# A minibinder at the edge of a β-sheet

The surface covered by this binder centred on an exposed β-strand, with a charged helix on one side and a helix bearing lysine and nonpolar residues on the other. It belonged to a dinitrogenase iron-molybdenum cofactor biosynthesis domain-containing protein from the Bacteroidota/Chlorobiota group. All structures and binding effects here were computed rather than measured, and could be mistaken.

Target sequence: MKIIVTSTGKQLSSPFDLRFGRAAYLCLYDEKTGEINFIENKNAETNAGVGIQTAEKMAELGVGKVISGDFGPKAKSLLDKFNIQMVVLQNGNNTIQDIINKLKV

Starting minibinder, 83 residues: SRLLREVVLKDKETGDRYLVRQEEVPDNVSPDSMLIRFTAFLGGEPQVTIDRRFPKTASQREIEAGIMPILLVLLGVPEYEEQ

Predicted structure:
Amino acid sequence: MKIIVTSTGKQLSSPFDLRFGRAAYLCLYDEKTGEINFIENKNAETNAGVGIQTAEKMAELGVGKVISGDFGPKAKSLLDKFNIQMVVLQNGNNTIQDIINKLKV
Amino acid sequence: SRLLREVVLKDKETGDRYLVRQEEVPDNVSPDSMLIRFTAFLGGEPQVTIDRRFPKTASQREIEAGIMPILLVLLGVPEYEEQ
């Protein structure tokens, strides 16, 4: 399964980004291969429909699960339509490495 | 939302008690599926919330198998007792 974790930067030491649509980076973790790739979220700079555009990006990447801190209602609706599991972490004091380490267990 | 189940899980390492609430979230997306929400609370504060869509034919066991493992991992609860 491919998992996205929203990130403030492009390194495993980067803090988790609580924002879904405007997250600076998307950390793509492939559970089958263990591969980790950081993707710049170019949608973060648009003026409208940011959550929708980011949700559409998840579907294009073949993502089954997204971990973030706050999903807007339009983004939730679209991710649900795409059958993408949404995970909200309310505690923002994690690095991407911390979250990936939990997922590997 | 419609309450499906609540359980209290006690983390064996820390003794923390999590209330895990399982709900069906009403929507108009599809008559053949349902949106399920699990929320884990510590001291009345939500810690992790997971939404996932299931076929309406999904059993309680299938729903829990699809959500509980990742919920527990993200809470950092390696071993627990159901209360």
């Amino acid at each position: 399964m491919k998992i996205i974790v929203t990130s403030t930067g492009k390194q495993l030491s980067s803090p988790f980004d609580l924002r879904f649509g405007r997250a600076a980076y998307l950390c793509l973790y492939d559970e089958k291969t263990g591969e980790i790739n950081f993707i710049e979220n170019k949608n973060a700079e648009t003026n409208a429909g940011v959550g929708i555009q980011t949700a559409e990006k998840m579907a294009e990447l073949g993502v089954g699960k997204v971990i973030s801190g706050d999903f807007g209602p339009k983004a939730k609706s679209l991710l649900d339509k795409f059958n993408i599991q949404m995970v909200v972490l309310q505690n923002g004091n994690n690095t991407i490495q911390d979250i990936i380490n939990k997922l590997k267990v | 939302s419609r309450l499906l189940r609540e359980v209290v899980l006690k983390d064996k390492e820390t003794g923390d008690r999590y209330l895990v609430r399982q709900e069906e979230v009403p929507d108009n997306v599809s008559p053949d599926s349902m949106l399920i929400r699990f929320t884990a609370f510590l001291g009345g504060e939500p810690q992790v919330t997971i939404d996932r869509r299931f076929p309406k034919t999904a059993s309680q066991r299938e729903i829990e198998a699809g959500i509980m493992p990742i919920l527990l991992v993200l809470l950092g609860v390696p071993e627990y007792e159901e209360q």

The binder's fourth strand paired with the target's strand through backbone hydrogen bonds, joining binder Q47, T49 and D51 to target Q90, V88 and M86. Each trial made one edit to the current lead, the best design so far, and only improvements were carried forward.

## The binder's pairing strand and helix

Introduced into the starting design, P46I produced a predicted loss in binding. The proline, at the beginning of the pairing strand, had rested against target Q90. With isoleucine, the binder could not be placed reliably on the target. Proline's rigid ring may have helped shape the strand, and it stayed.

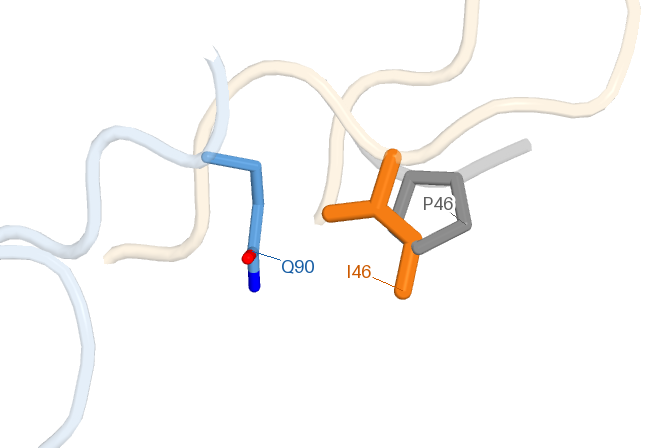
P46I beside target Q90, with the old side chain in gray, the new one in orange and the target's residues in blue. The close-ups each come from a single predicted structure, whose polar contacts are dashed; the text counts only contacts that most of the models share.

When G66Y was introduced, modelled binding weakened. The glycine, in the binder's helix, had only grazed target Q85, and the tyrosine variant had no dependable bound arrangement. There may have been too little room for a ring, and the edit was dropped.

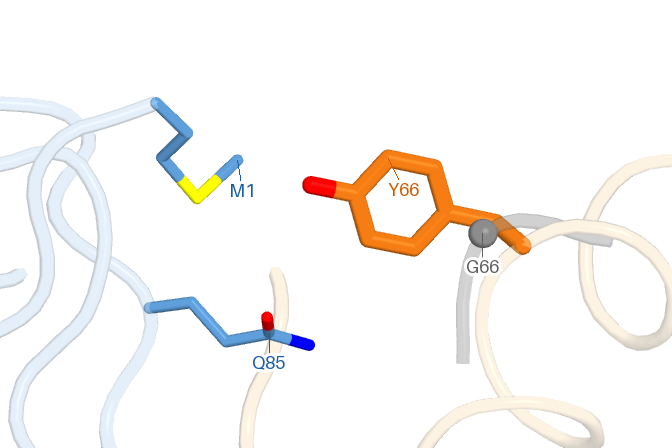
G66Y with target M1 and Q85.

I70T, applied to the same helix, yielded a binder predicted to be tighter. Isoleucine had brushed target K65, Q85 and L103, whereas threonine sat against K65 and hydrogen-bonded to it. A hydroxyl likely suited the lysine's charged tip better than hydrocarbon did. This variant became the current lead.

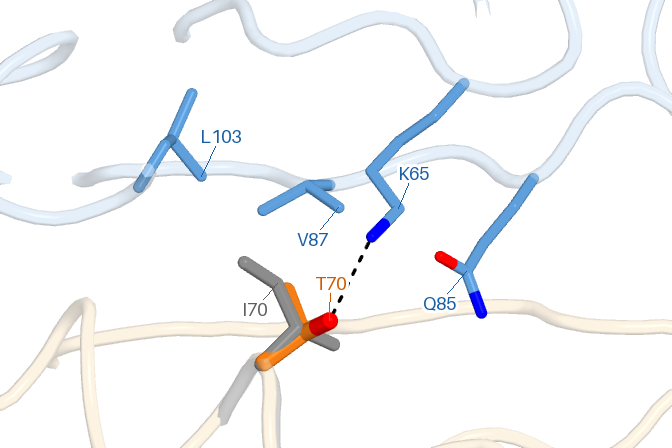
I70T among target K65, Q85, V87 and L103.

## Around target Q85 and D80

Incorporating R52N boosted predicted affinity greatly. Arginine, on the pairing strand, had leaned on target Q85, and asparagine kept that contact while adding a hydrogen bond. Its short amide can both donate and accept such bonds, which probably made it a better partner for glutamine. R52N joined I70T in the current lead.

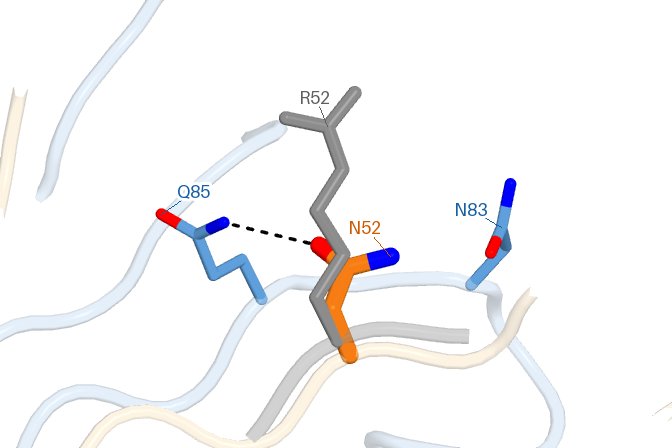
R52N with target N83 and Q85.

L35F probably impaired binding, according to the prediction. Leucine, on the binder's third strand, had touched target D80, and phenylalanine reached M86 as well. Binder V48 and T49 gained hydrogen bonds to target Q90, and binder V73 met target K102, but N52 lost its hold on Q85. The larger ring may have nudged the binder out of position, so leucine stayed.

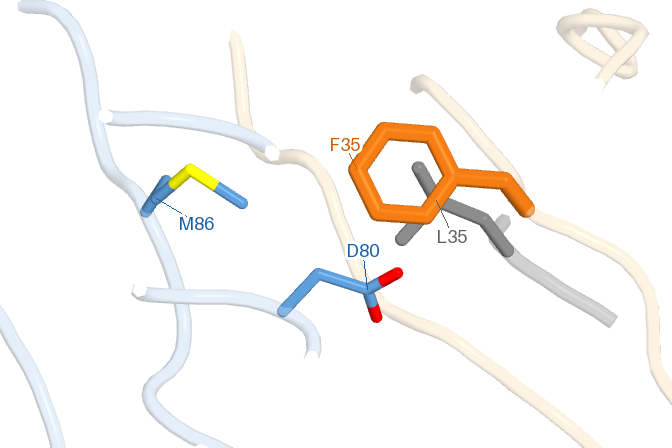
L35F with target D80 and M86.

With R53Y in place, the binder was predicted to bind far worse. Arginine, on the pairing strand, had formed a salt bridge with target D80, while tyrosine merely lay against it. Binder L35 lost contact with D80, as did N52 with target Q85, although the binder's helix gained nonpolar contacts with target V87 and L103. The charge pair seemed to anchor this end of the interface, and arginine was retained.

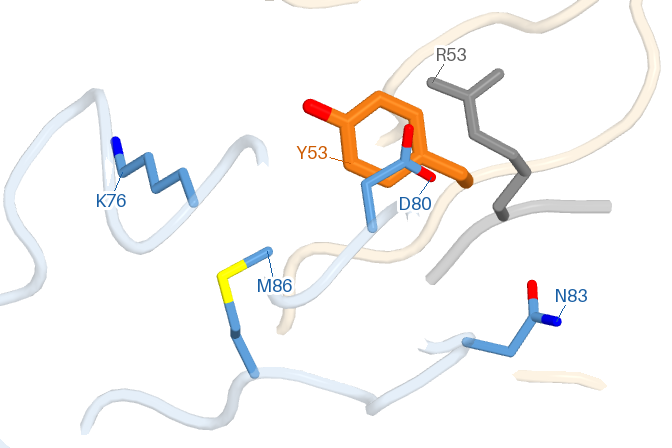
R53Y among target K76, D80, N83 and M86.

## The nonpolar side of the interface

Introduced into the current lead, V48Q produced a large loss in computed binding. Valine had only skimmed the target strand from V87 to Q90. Glutamine pressed more closely on V87 and L89, while binder L74 traded its backbone hydrogen bond to target K102 for contact with L103. Placing a polar amide against greasy side chains likely cost more than the closer fit returned, and the edit was discarded.

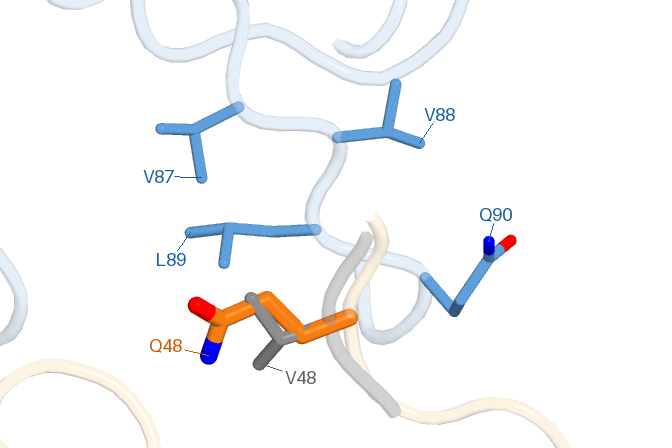
V48Q alongside target V87, V88, L89 and Q90.

When V73Y was introduced into the binder's helix, predicted binding stayed about the same. Valine had lightly touched target K102, L103 and V105. Tyrosine settled against V105, but binder L74 lost its backbone hydrogen bond to K102. The changes may have cancelled out, and valine remained.

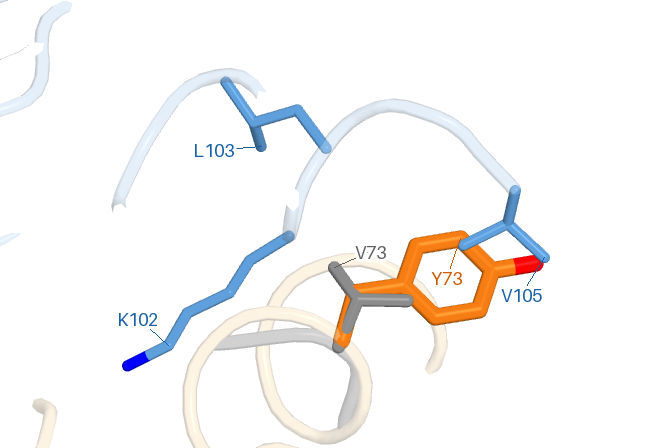
V73Y with target K102, L103 and V105.

I67L, applied to the current lead, yielded a much looser binder in the prediction. Both side chains made only glancing contact with target Q85, so the local contacts did not explain the result. Elsewhere, binder N52 let go of Q85 and D51 lost its packing against target M86, while contacts formed at target V87 and Q90. The different branching may have altered how the helix sat within the binder. Isoleucine was kept.

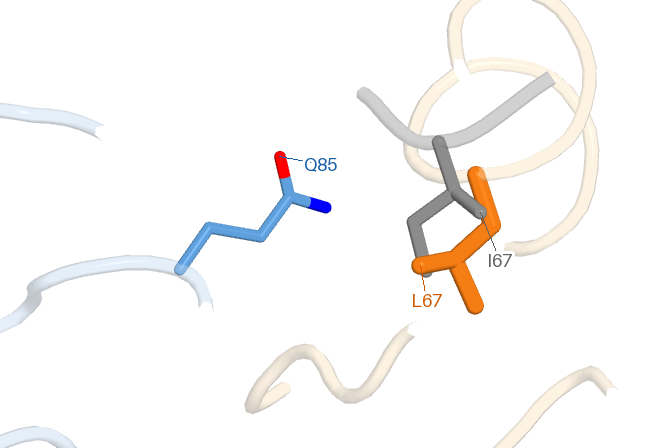
I67L near target Q85.

## The loop and strand facing target D80

Incorporating D27S raised predicted affinity by a wide margin. The aspartate, in a binder loop, had put a negative charge close to target D80, and serine replaced that repulsion with a hydrogen bond. Binder V29 came to rest on target D80 and K81, suggesting that the loop could now approach more closely. Farther away, binder V73 gained contact with target K102, and T70 no longer nestled against target K65 but kept its hydrogen bond. D27S joined I70T/R52N in the current lead.

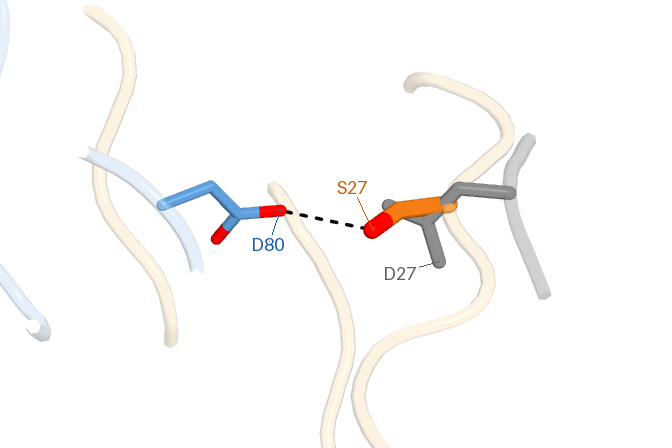
D27S facing target D80.

L35G probably made little difference to binding, as modelled. Removing the leucine side chain ended its contact with target D80, but binder R53 gained a hydrogen bond to the D80 backbone and touched target N83. Taken with L35F, this suggested that the position tolerated lost bulk better than added bulk. The edit was not kept.

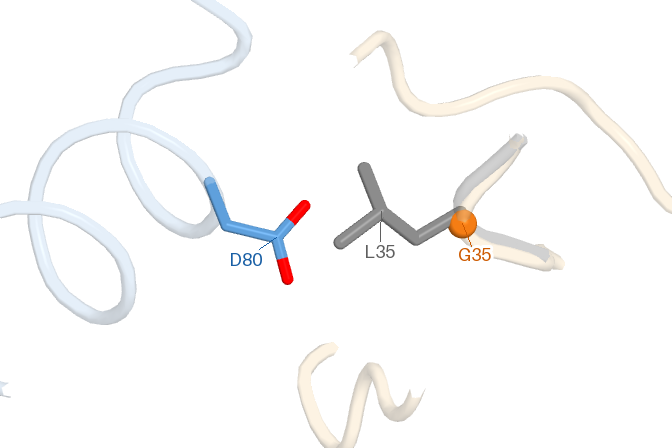
L35G near target D80.

## On and around the paired strands

With Q47H in place, the binder was expected to bind about as well as the current lead. Both residues made the same backbone hydrogen bond with target Q90, an interaction that needs no particular side chain. An added backbone hydrogen bond from binder V48 to Q90 brought no evident benefit, and glutamine stayed.

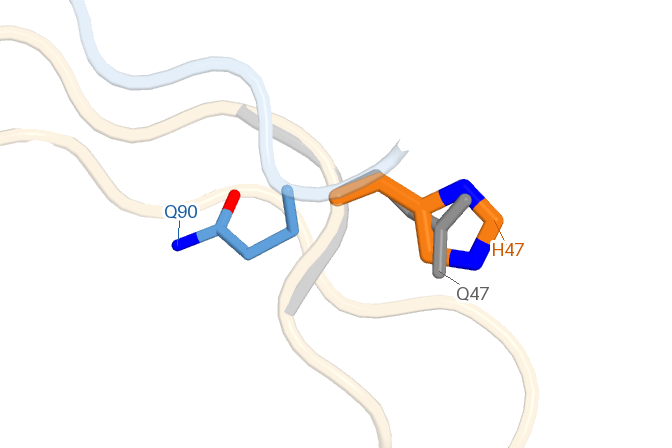
Q47H beside target Q90.

Introduced into the current lead, D51Y produced no net change in predicted binding. Tyrosine preserved the backbone pairing and contact with target M86 and also reached K76. Binder R37 no longer sat close to that like-charged lysine, and packing increased at target V88 and L89. The contacts did not explain why these apparent gains failed to help, and the edit was set aside.

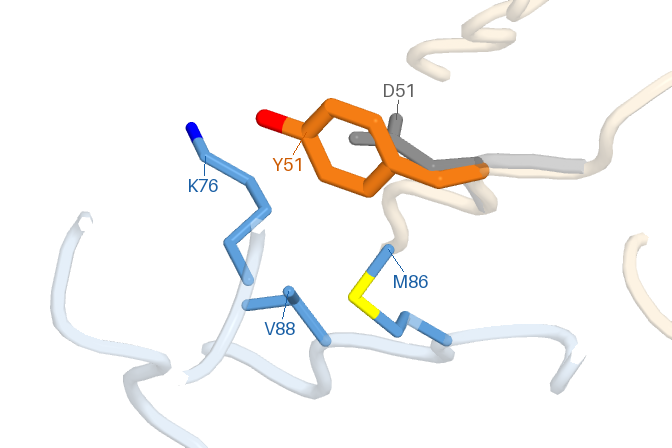
D51Y with target K76, M86 and V88.

When T49M was introduced, computed binding held roughly steady. Methionine retained threonine's backbone hydrogen bond with target V88 and also lay against that valine. The backbone seemed to matter more than the side chain here, and threonine remained.

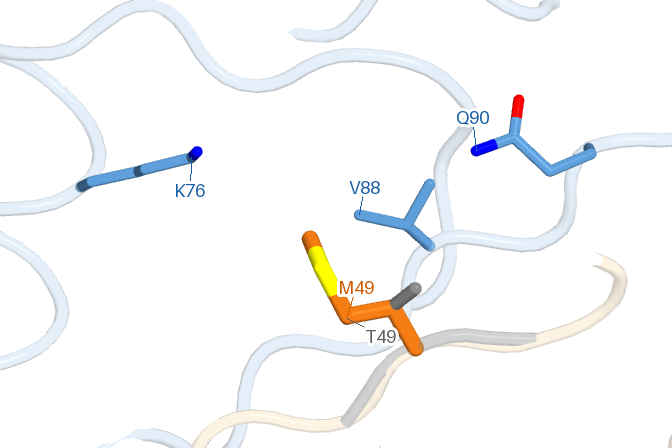
T49M with target K76, V88 and Q90.

S33T, applied to the binder's third strand, yielded a design predicted to match the current lead. Neither residue made lasting contact with the target, so the extra methyl group presumably had little to act on. Serine stayed.

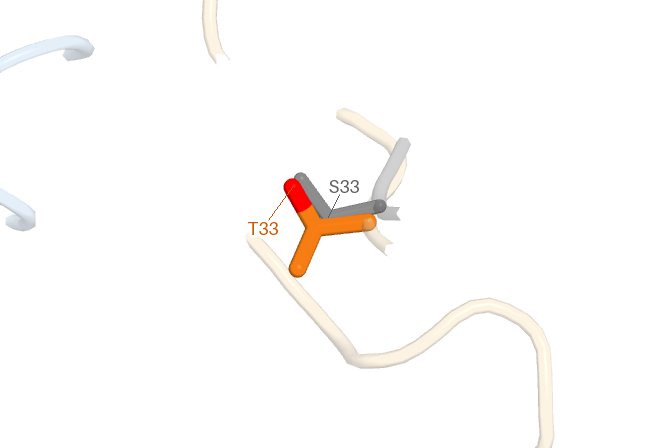
S33T, with no target residue close enough to be drawn.

Incorporating D51E left predicted affinity essentially unaltered. Glutamate kept the backbone pairing and contact with target M86 and added a salt bridge to K76. That attraction may have been offset by the cost of ordering long side chains and shedding their water. Like tyrosine at this position, it was not carried forward.

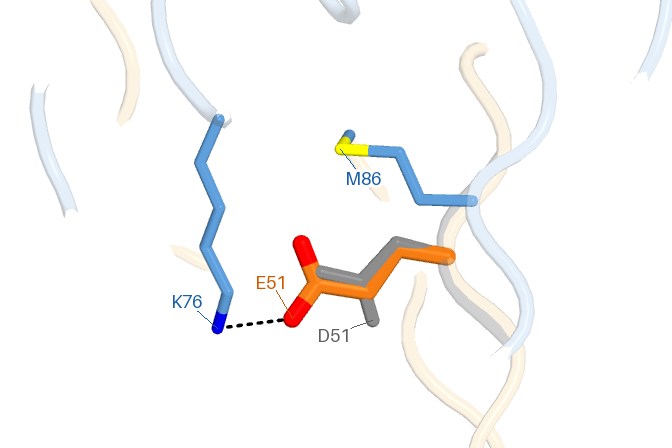
D51E with target K76 and M86.

## The whole interface

The best design overall was D27S/R52N/I70T. It had a confidently modelled interface and was predicted to bind far better than the start.

Final sequence: SRLLREVVLKDKETGDRYLVRQEEVPSNVSPDSMLIRFTAFLGGEPQVTIDNRFPKTASQREIEAGIMPTLLVLLGVPEYEEQ

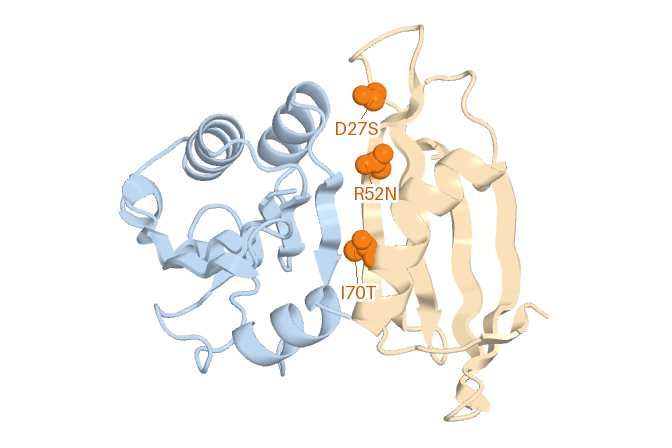
The final complex, with the target in pale blue, the binder in pale orange and the side chains changed by D27S/R52N/I70T as orange spheres.

## What this target wants from a binder

The predictions favored a strand paired with the target's edge through the backbones of binder positions 47, 49 and 51. Those positions tolerated every edit tried, but extra side-chain contacts there earned nothing. Around that pairing, the preference was for well-matched polar groups: a positive side chain at 53 and a small, neutral hydrogen-bond donor at 27 for target D80, a short amide at 52 for target Q85, and a hydroxyl at 70 for target K65.

The predictions also favored keeping binder P46, V48, G66 and I67, even where their direct contact was light. The things to avoid were a negative charge facing target D80, loss of the salt bridge to it, a polar amide at binder position 48 against target V87 and L89, and aromatic bulk at binder positions 35 and 66.